Tuning a minibinder against a chagasin domain protein

The starting design is a helical minibinder of 92 residues. It lays its second and third helices against the strands and neighboring loops of its target, a proteinase inhibitor I42 chagasin domain-containing protein from Verrucomicrobiota.

Target sequence: MGIGCVTDGEGKGDGGFSMGSGGRSTVDSIRLFTSPTVLNFDNVPGPDGFSAKIYAIDHGSAKPVKIREGALEFALFETEAEEEPLQVWKFDSATLSRHMSSTRIGVAYNFQFRWAADKAPKKKAAIVALYRAPDGRVSRAVPVILALGP

Starting design: SKREAAEELVRKFLRRANGGAAINGLQFLAAFLIEHFDLSPAEVAEIIMKVLNEFEDDDDDDDDDDIDDLLEQFEFPSDEMQEAFESFLRAA

Here is the predicted structure of the unmutated complex.
Amino acid sequence: MGIGCVTDGEGKGDGGFSMGSGGRSTVDSIRLFTSPTVLNFDNVPGPDGFSAKIYAIDHGSAKPVKIREGALEFALFETEAEEEPLQVWKFDSATLSRHMSSTRIGVAYNFQFRWAADKAPKKKAAIVALYRAPDGRVSRAVPVILALGP
Amino acid sequence: SKREAAEELVRKFLRRANGGAAINGLQFLAAFLIEHFDLSPAEVAEIIMKVLNEFEDDDDDDDDDDIDDLLEQFEFPSDEMQEAFESFLRAA
């Protein structure tokens, strides 16, 4: 059979109500969680970055799913109102496997981000995460605001 | 303390709900904690992250508790908070 396009189709959508689409899981949305505590990766006083946890939600699945295709993108902004990010990180699905954990509540993706020294936010940090599907759909997590201190 | 109570509520919520619904519900639970437990968004984020990390380790005591049992076991500070939480669960 020609590759692949054996379909996502309804004709075979009966591959189990829940997860016949395990290899075709849909990432309908993502949820972003970060710690307010920053990591110090060098001996410079002050915050160097943050940690993040991503869950990918498929409405047809009881638990967060593995991201088998597409990519995650993270953007660091000085404030929510800025049009240009200070820094961007991108992870395709192959790279994401290195961040994956299987947990009791489903698949989680864990990250530790360090901003470049010349791109450290000064006022606060707004973290935006999005999932970009192969077909071009974008699903954006609720942004997280990290206070950097007074 | 309110922080310890919030942490326990998050832990019990995640233990009782299925994983996908639990993760979706966390944003609503976070809003509930900020409003009713007088916690800052940063404190709530810390609590949630701590509990999520606990579930990544070892959870060999995973009981299938009923959501009704959660409501009976947890002591809410007021009837209004309990009604708000019950409304949150009904909407979830």

The binder's Ile23, Leu26, Ile48, Met49 and Leu52 gather around the target's Phe33. Binder Asn24 hydrogen-bonds to target Arg31, while binder Glu56 and Asp62 form salt bridges with target Lys53 and Arg104, respectively.

Every structure and every effect on binding here is computed, not measured. Each step makes substitutions in the binder and is compared with the baseline, the best design so far.

What happens with A21L, L52M and D59S together? Binder Leu52 rests against target Phe33, Lys53 and Tyr55, while Ala21 and Asp59 make no lasting contact.

Prediction: The variant scores below the baseline and cannot be placed reliably on the target. Leu52 is the only interface residue changed, which makes its replacement a suspect.

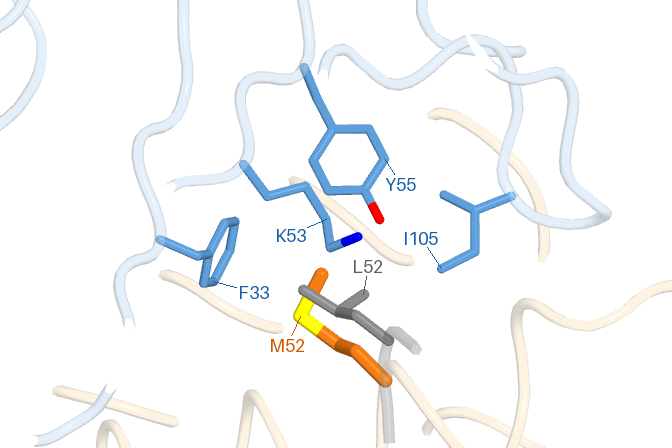
L52M near target Phe33, Lys53 and Tyr55, with the old side chain gray, the new one orange and target residues blue. Throughout, dashed lines are the polar contacts of just the one model drawn; the description keeps to bonds found in a majority of the models.

What if L52M is paired with E46S instead? Binder Glu46 lies against target Pro36.

Prediction: The calculation disfavors this too, again leaving the binding pose uncertain. Flexible methionine may fit beside target Phe33 less well than branched leucine, although L52M is never tested alone.

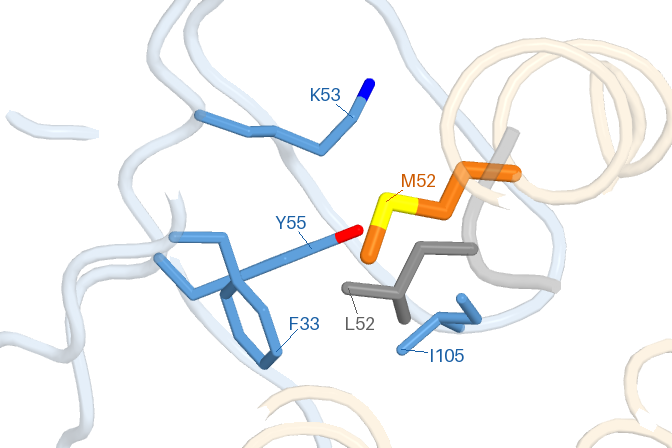
L52M with target Phe33, Lys53, Tyr55 and Ile105.

How does F55G fare? The ring of binder Phe55 leans on target Arg104 and Ile105.

Prediction: It scores level with the baseline and is not kept. Glycine only grazes target Arg104, and binder Glu56 and Asp62 lose their salt bridges, with Glu56 also losing its hydrogen bond to target Asn110. This edge of the interface seems forgiving.

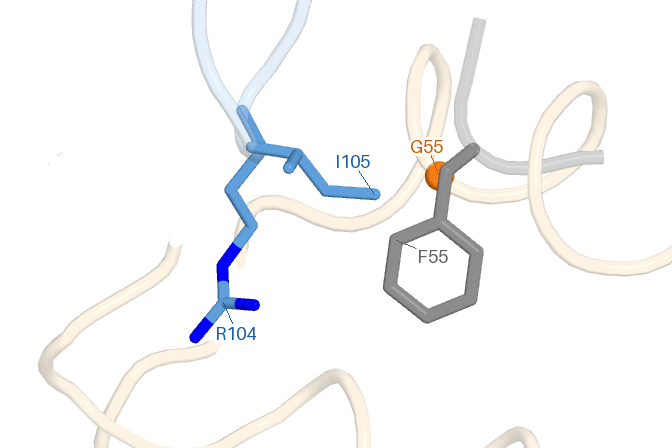
F55G beside target Arg104 and Ile105.

What do Q27Y, E46Q and M49F do? Binder Gln27 brushes target Val142, Glu46 meets target Pro36, and Met49 covers target Phe33, Thr34 and Lys53.

Prediction: There is no real change, so the baseline stays. Tyr27 reaches target Arg31, Phe33 and Val142 and hydrogen-bonds to the Leu32 backbone. Phe49 spreads to target Ser35, Ser51 and Ala52, Gln46 stays on Pro36, and binder Asp62 loses its salt bridge. A wider footprint does not necessarily improve a design.

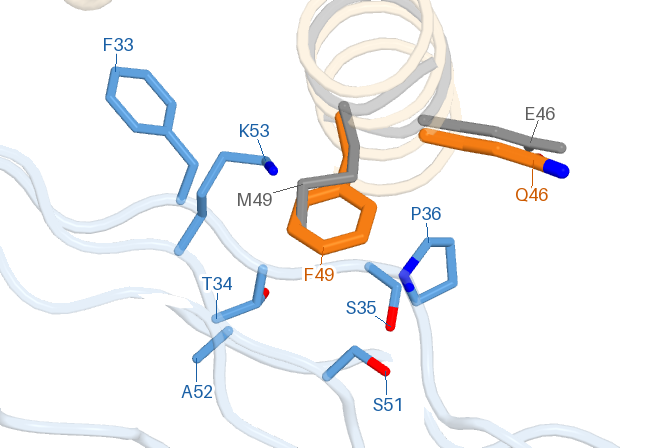
M49F and E46Q along target Phe33 to Pro36 and Ser51 to Lys53.

What about A30R alone? Binder Ala30, in the second helix, has no consistent contact with the target.

Prediction: A30R is favored and joins the baseline. The arginine makes no consistent contact either, though binder Gln27 now settles against target Arg31. The benefit may be indirect, as the contacts do not clearly explain it.

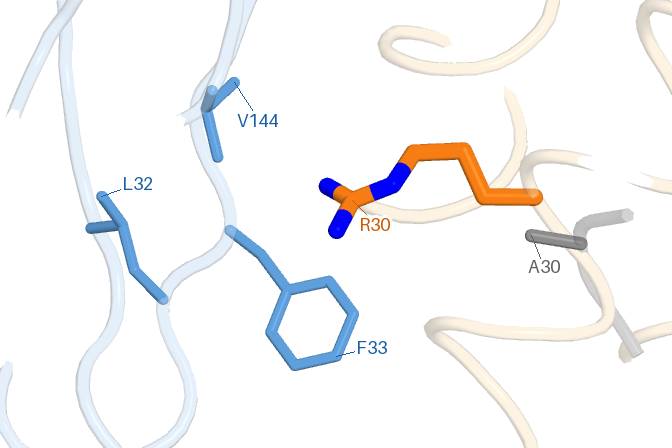
A30R near target Leu32, Phe33 and Val144.

How does N18M compare? Binder Asn18 sits in a loop and skims target Ala62.

Prediction: It scores below the baseline. Methionine merely brushes target Arg104, and binder Gln27 loses its contact with target Arg31. Asparagine often supports turns, so replacing it may disturb the approach to the second helix.

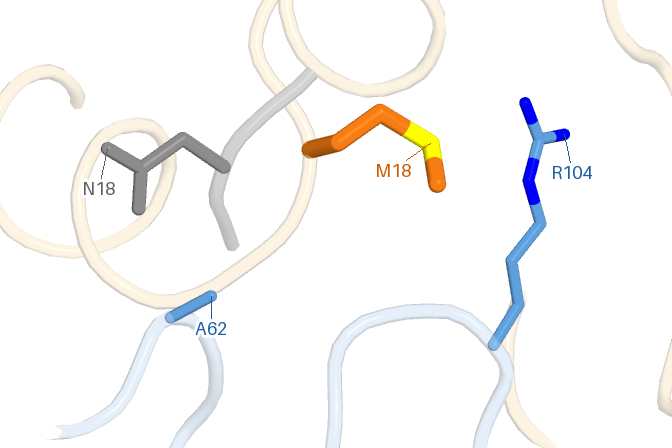
N18M with target Ala62 and Arg104.

What follows from I23V, Q27E and L52I? All three binder residues touch target Phe33. Ile23 also meets target Arg31, Tyr55 and Ile105, Gln27 meets Arg31, and Leu52 meets Lys53 and Tyr55.

Prediction: The calculation favors the trio, and all three are carried forward. Val23 gives up target Ile105, Ile52 gives up Tyr55, and Glu27 forms a salt bridge with Arg31. Binder Arg30 now hydrogen-bonds to the target's Leu32 backbone, while binder Met49 and Glu56 gain contact with target Ala52 and Lys53, respectively. Compact, branched side chains may let the helices seat better, but no one substitution can take the credit.

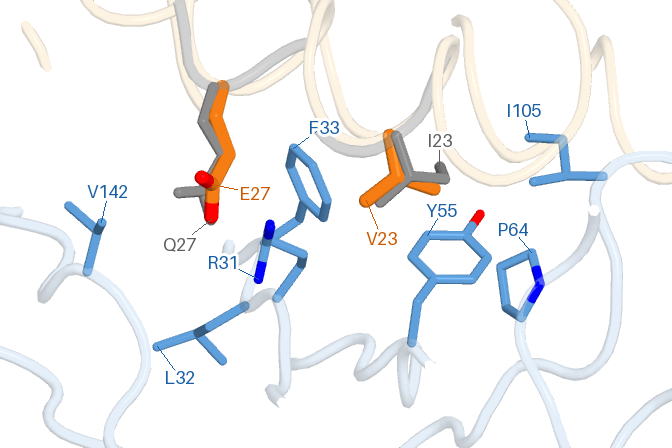
I23V and Q27E near target Arg31, Phe33, Tyr55 and Ile105.

What if L14F is combined with V23I? Binder Leu14, in the first helix, stays clear of the target, while Val23 touches target Arg31, Phe33 and Tyr55.

Prediction: The pair scores far below the baseline. Both new side chains reach target Ile105, and some contacts appear elsewhere, but binder Met49 loses target Ser35 and Ala52, and binder Asn53 loses its hydrogen bond to target Lys53. The added bulk may shift the third helix.

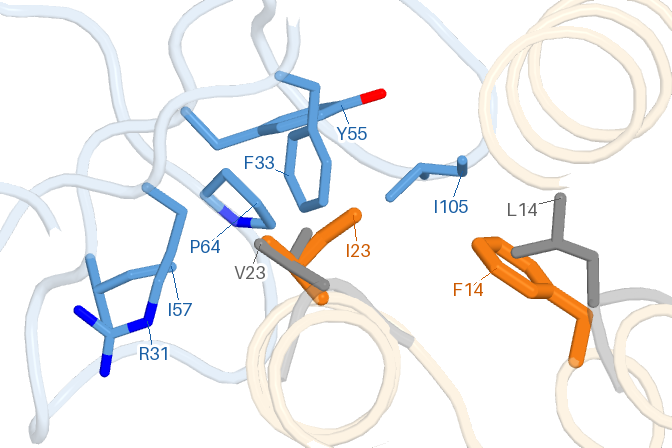
V23I and L14F near target Arg31, Phe33, Tyr55 and Ile105.

How do R30E and E46Q fare? Binder Arg30 bonds to the target's Leu32 backbone, and Glu46 rests on target Pro36.

Prediction: They are strongly disfavored, and no dependable pose emerges. E46Q was part of an earlier neutral step, so R30E is the likelier cause. Glutamate cannot donate a hydrogen bond to a backbone carbonyl as arginine can.

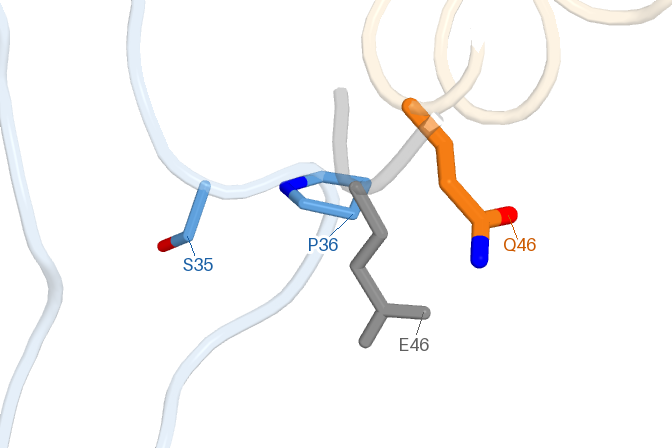
E46Q beside target Ser35 and Pro36.

What does E27Q do by itself? Binder Glu27 lies against target Arg31 and Phe33 and pairs its charge with Arg31.

Prediction: The calculation rates the two about equally, and Glu27 stays. Glutamine keeps both contacts without the salt bridge, suggesting that the charge contributes little here.

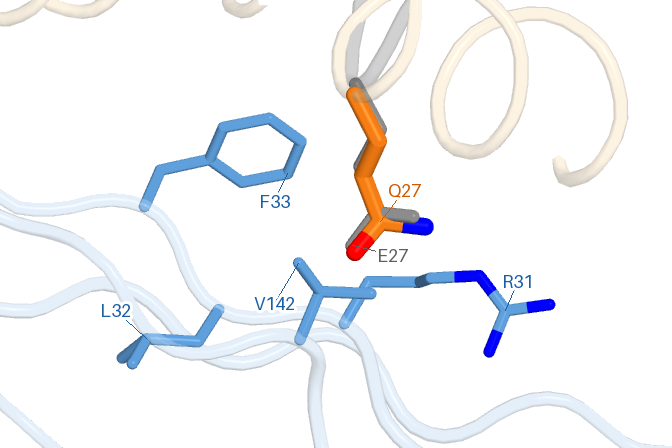
E27Q with target Arg31, Leu32, Phe33 and Val142.

What happens with E27D, D38G and E56K? Binder Glu27 pairs with target Arg31, and Asp38 lies away from the interface. Binder Glu56 forms a salt bridge with target Lys53, hydrogen-bonds to Tyr55 and touches Thr103.

Prediction: This variant falls far below the baseline, with an uncertain pose. Lys56 would put a positive charge near target Lys53, so repulsion is plausible. The shorter Asp27 or the flexible Gly38 could also contribute.

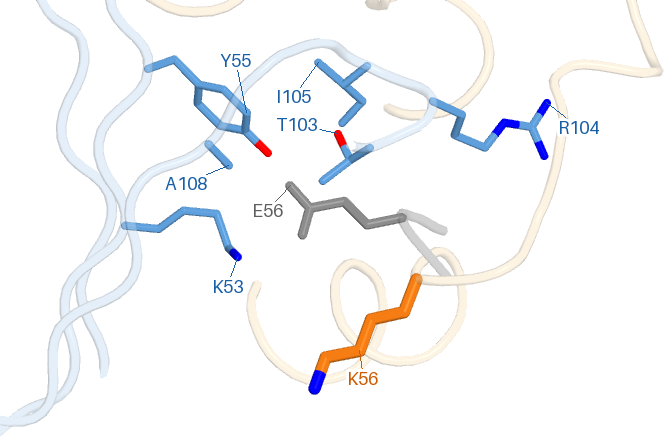
E56K, laid onto the earlier design's pose, near target Lys53, Tyr55 and Thr103.

How about A45N with D61E? Binder Ala45 lightly touches target Thr34, Ser35 and Leu146, and binder Asp61 forms a salt bridge with target Arg104.

Prediction: The pair scores above the baseline, and both are kept. Asn45 hydrogen-bonds to the backbone of target Ile145, while Glu61 only grazes Arg104. The amide may anchor the third helix, though its effect is not isolated.

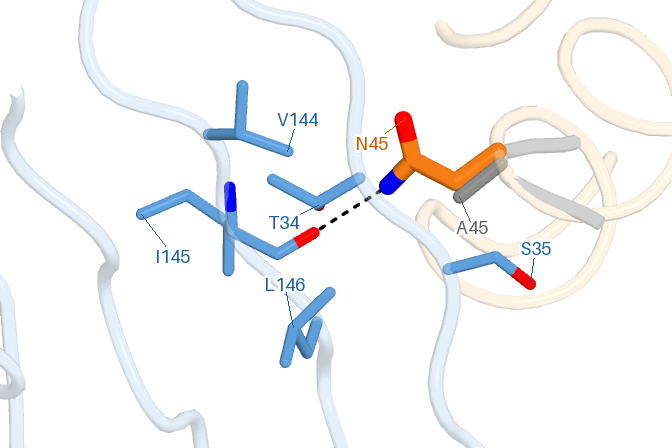
A45N among target Thr34, Ser35, Ile145 and Leu146.

What comes of A42R and D60I? Binder Ala42 skims target Leu146 and Ala147, and Asp60 skims target Arg104.

Prediction: The calculation disfavors them. Arg42 reaches target Pro36, but Ile60 leaves the interface, and target Arg104 loses both its contact with binder Phe55 and its backbone hydrogen bond with binder Asp58. A hydrophobic residue may unsettle this acidic loop.

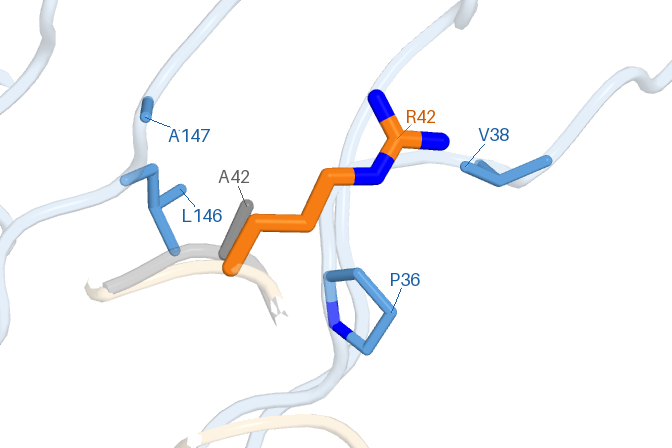
A42R near target Pro36, Leu146 and Ala147.

And if F32L accompanies A42R and D60I? Binder Phe32 has no lasting target contact, while Ala42 and Asp60 make the light touches just described.

Prediction: The result is on par with the baseline and is not kept. Arg42 meets target Pro36 and Ala147, and binder Leu32 and Ile60 stay off the target. The Asp58 bond is again lost, but Phe55 keeps its contact. F32L seems to offset the other two, perhaps through the binder's internal packing.

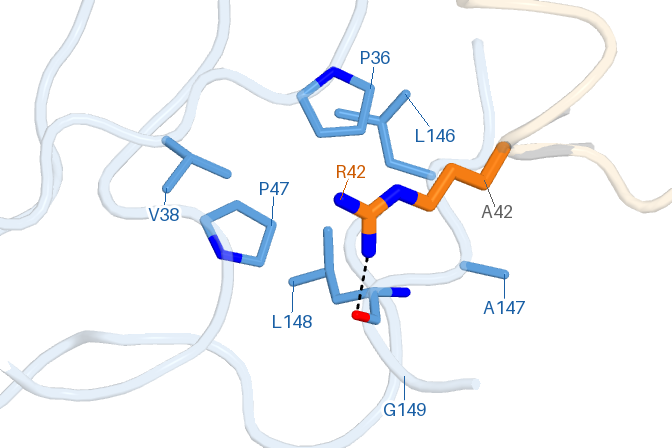
A42R near target Pro36, Leu146, Ala147 and Leu148.

What does R30L do alone? It replaces the binder arginine that bonds to the target's Leu32 backbone.

Prediction: It scores far below the baseline. Leucine makes no lasting contact, and binder Asn45 also loses its bond to target Ile145. Arginine's reach and hydrogen-bonding ability probably help hold this side of the interface together.

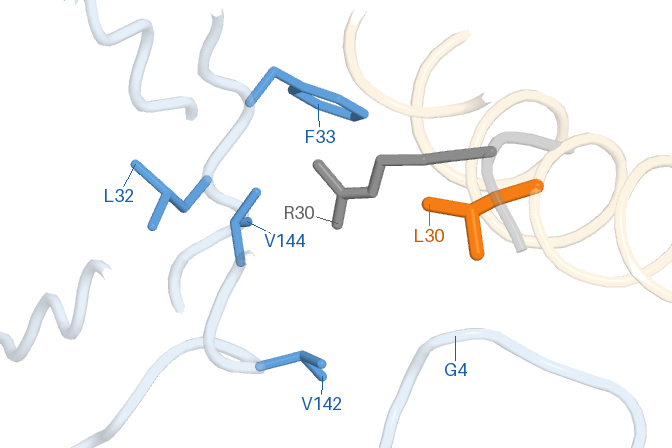
R30L near target Leu32, Phe33, Val142 and Val144.

The best design overall carries I23V, Q27E, A30R, A45N, L52I and D61E. It scores far above the start, and its interface is predicted with confidence.

Final design: SKREAAEELVRKFLRRANGGAAVNGLEFLRAFLIEHFDLSPAEVNEIIMKVINEFEDDDDEDDDDDIDDLLEQFEFPSDEMQEAFESFLRAA

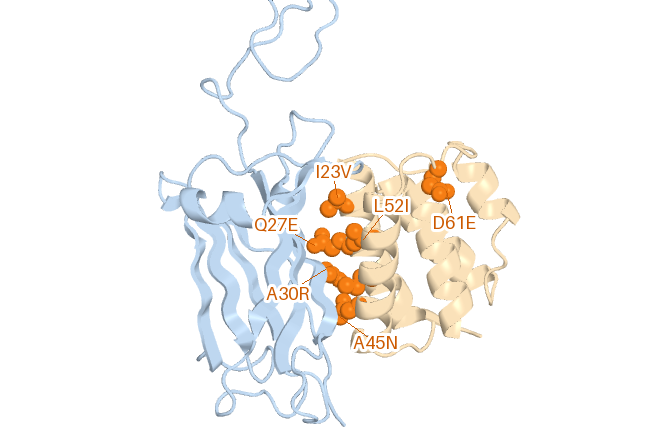
The final complex, with the target pale blue, the binder pale orange and side chains that differ from the start as orange spheres.

For this target, the predictions favor a compact hydrophobic cradle around its Phe33, built from binder Val23, Leu26, Ile48, Met49 and Ile52. Polar groups surround that core. Binder Arg30, the best-supported single choice, bonds to the target's Leu32 backbone, and binder Asn45 to its Ile145 backbone. Target Arg31 is met by binder Asn24 and by glutamate or glutamine at position 27, and target Lys53 by binder Asn53 and Glu56. The binder's Gly20 adds a backbone bond to target Ala62, while its ring at position 55 appears dispensable.

The predictions argue against leucine at binder position 30 and methionine at 18. With less certainty, since these were tried only in combinations, they also argue against glutamate at 30, methionine at 52, lysine at 56 and added bulk at 14 and 23 together.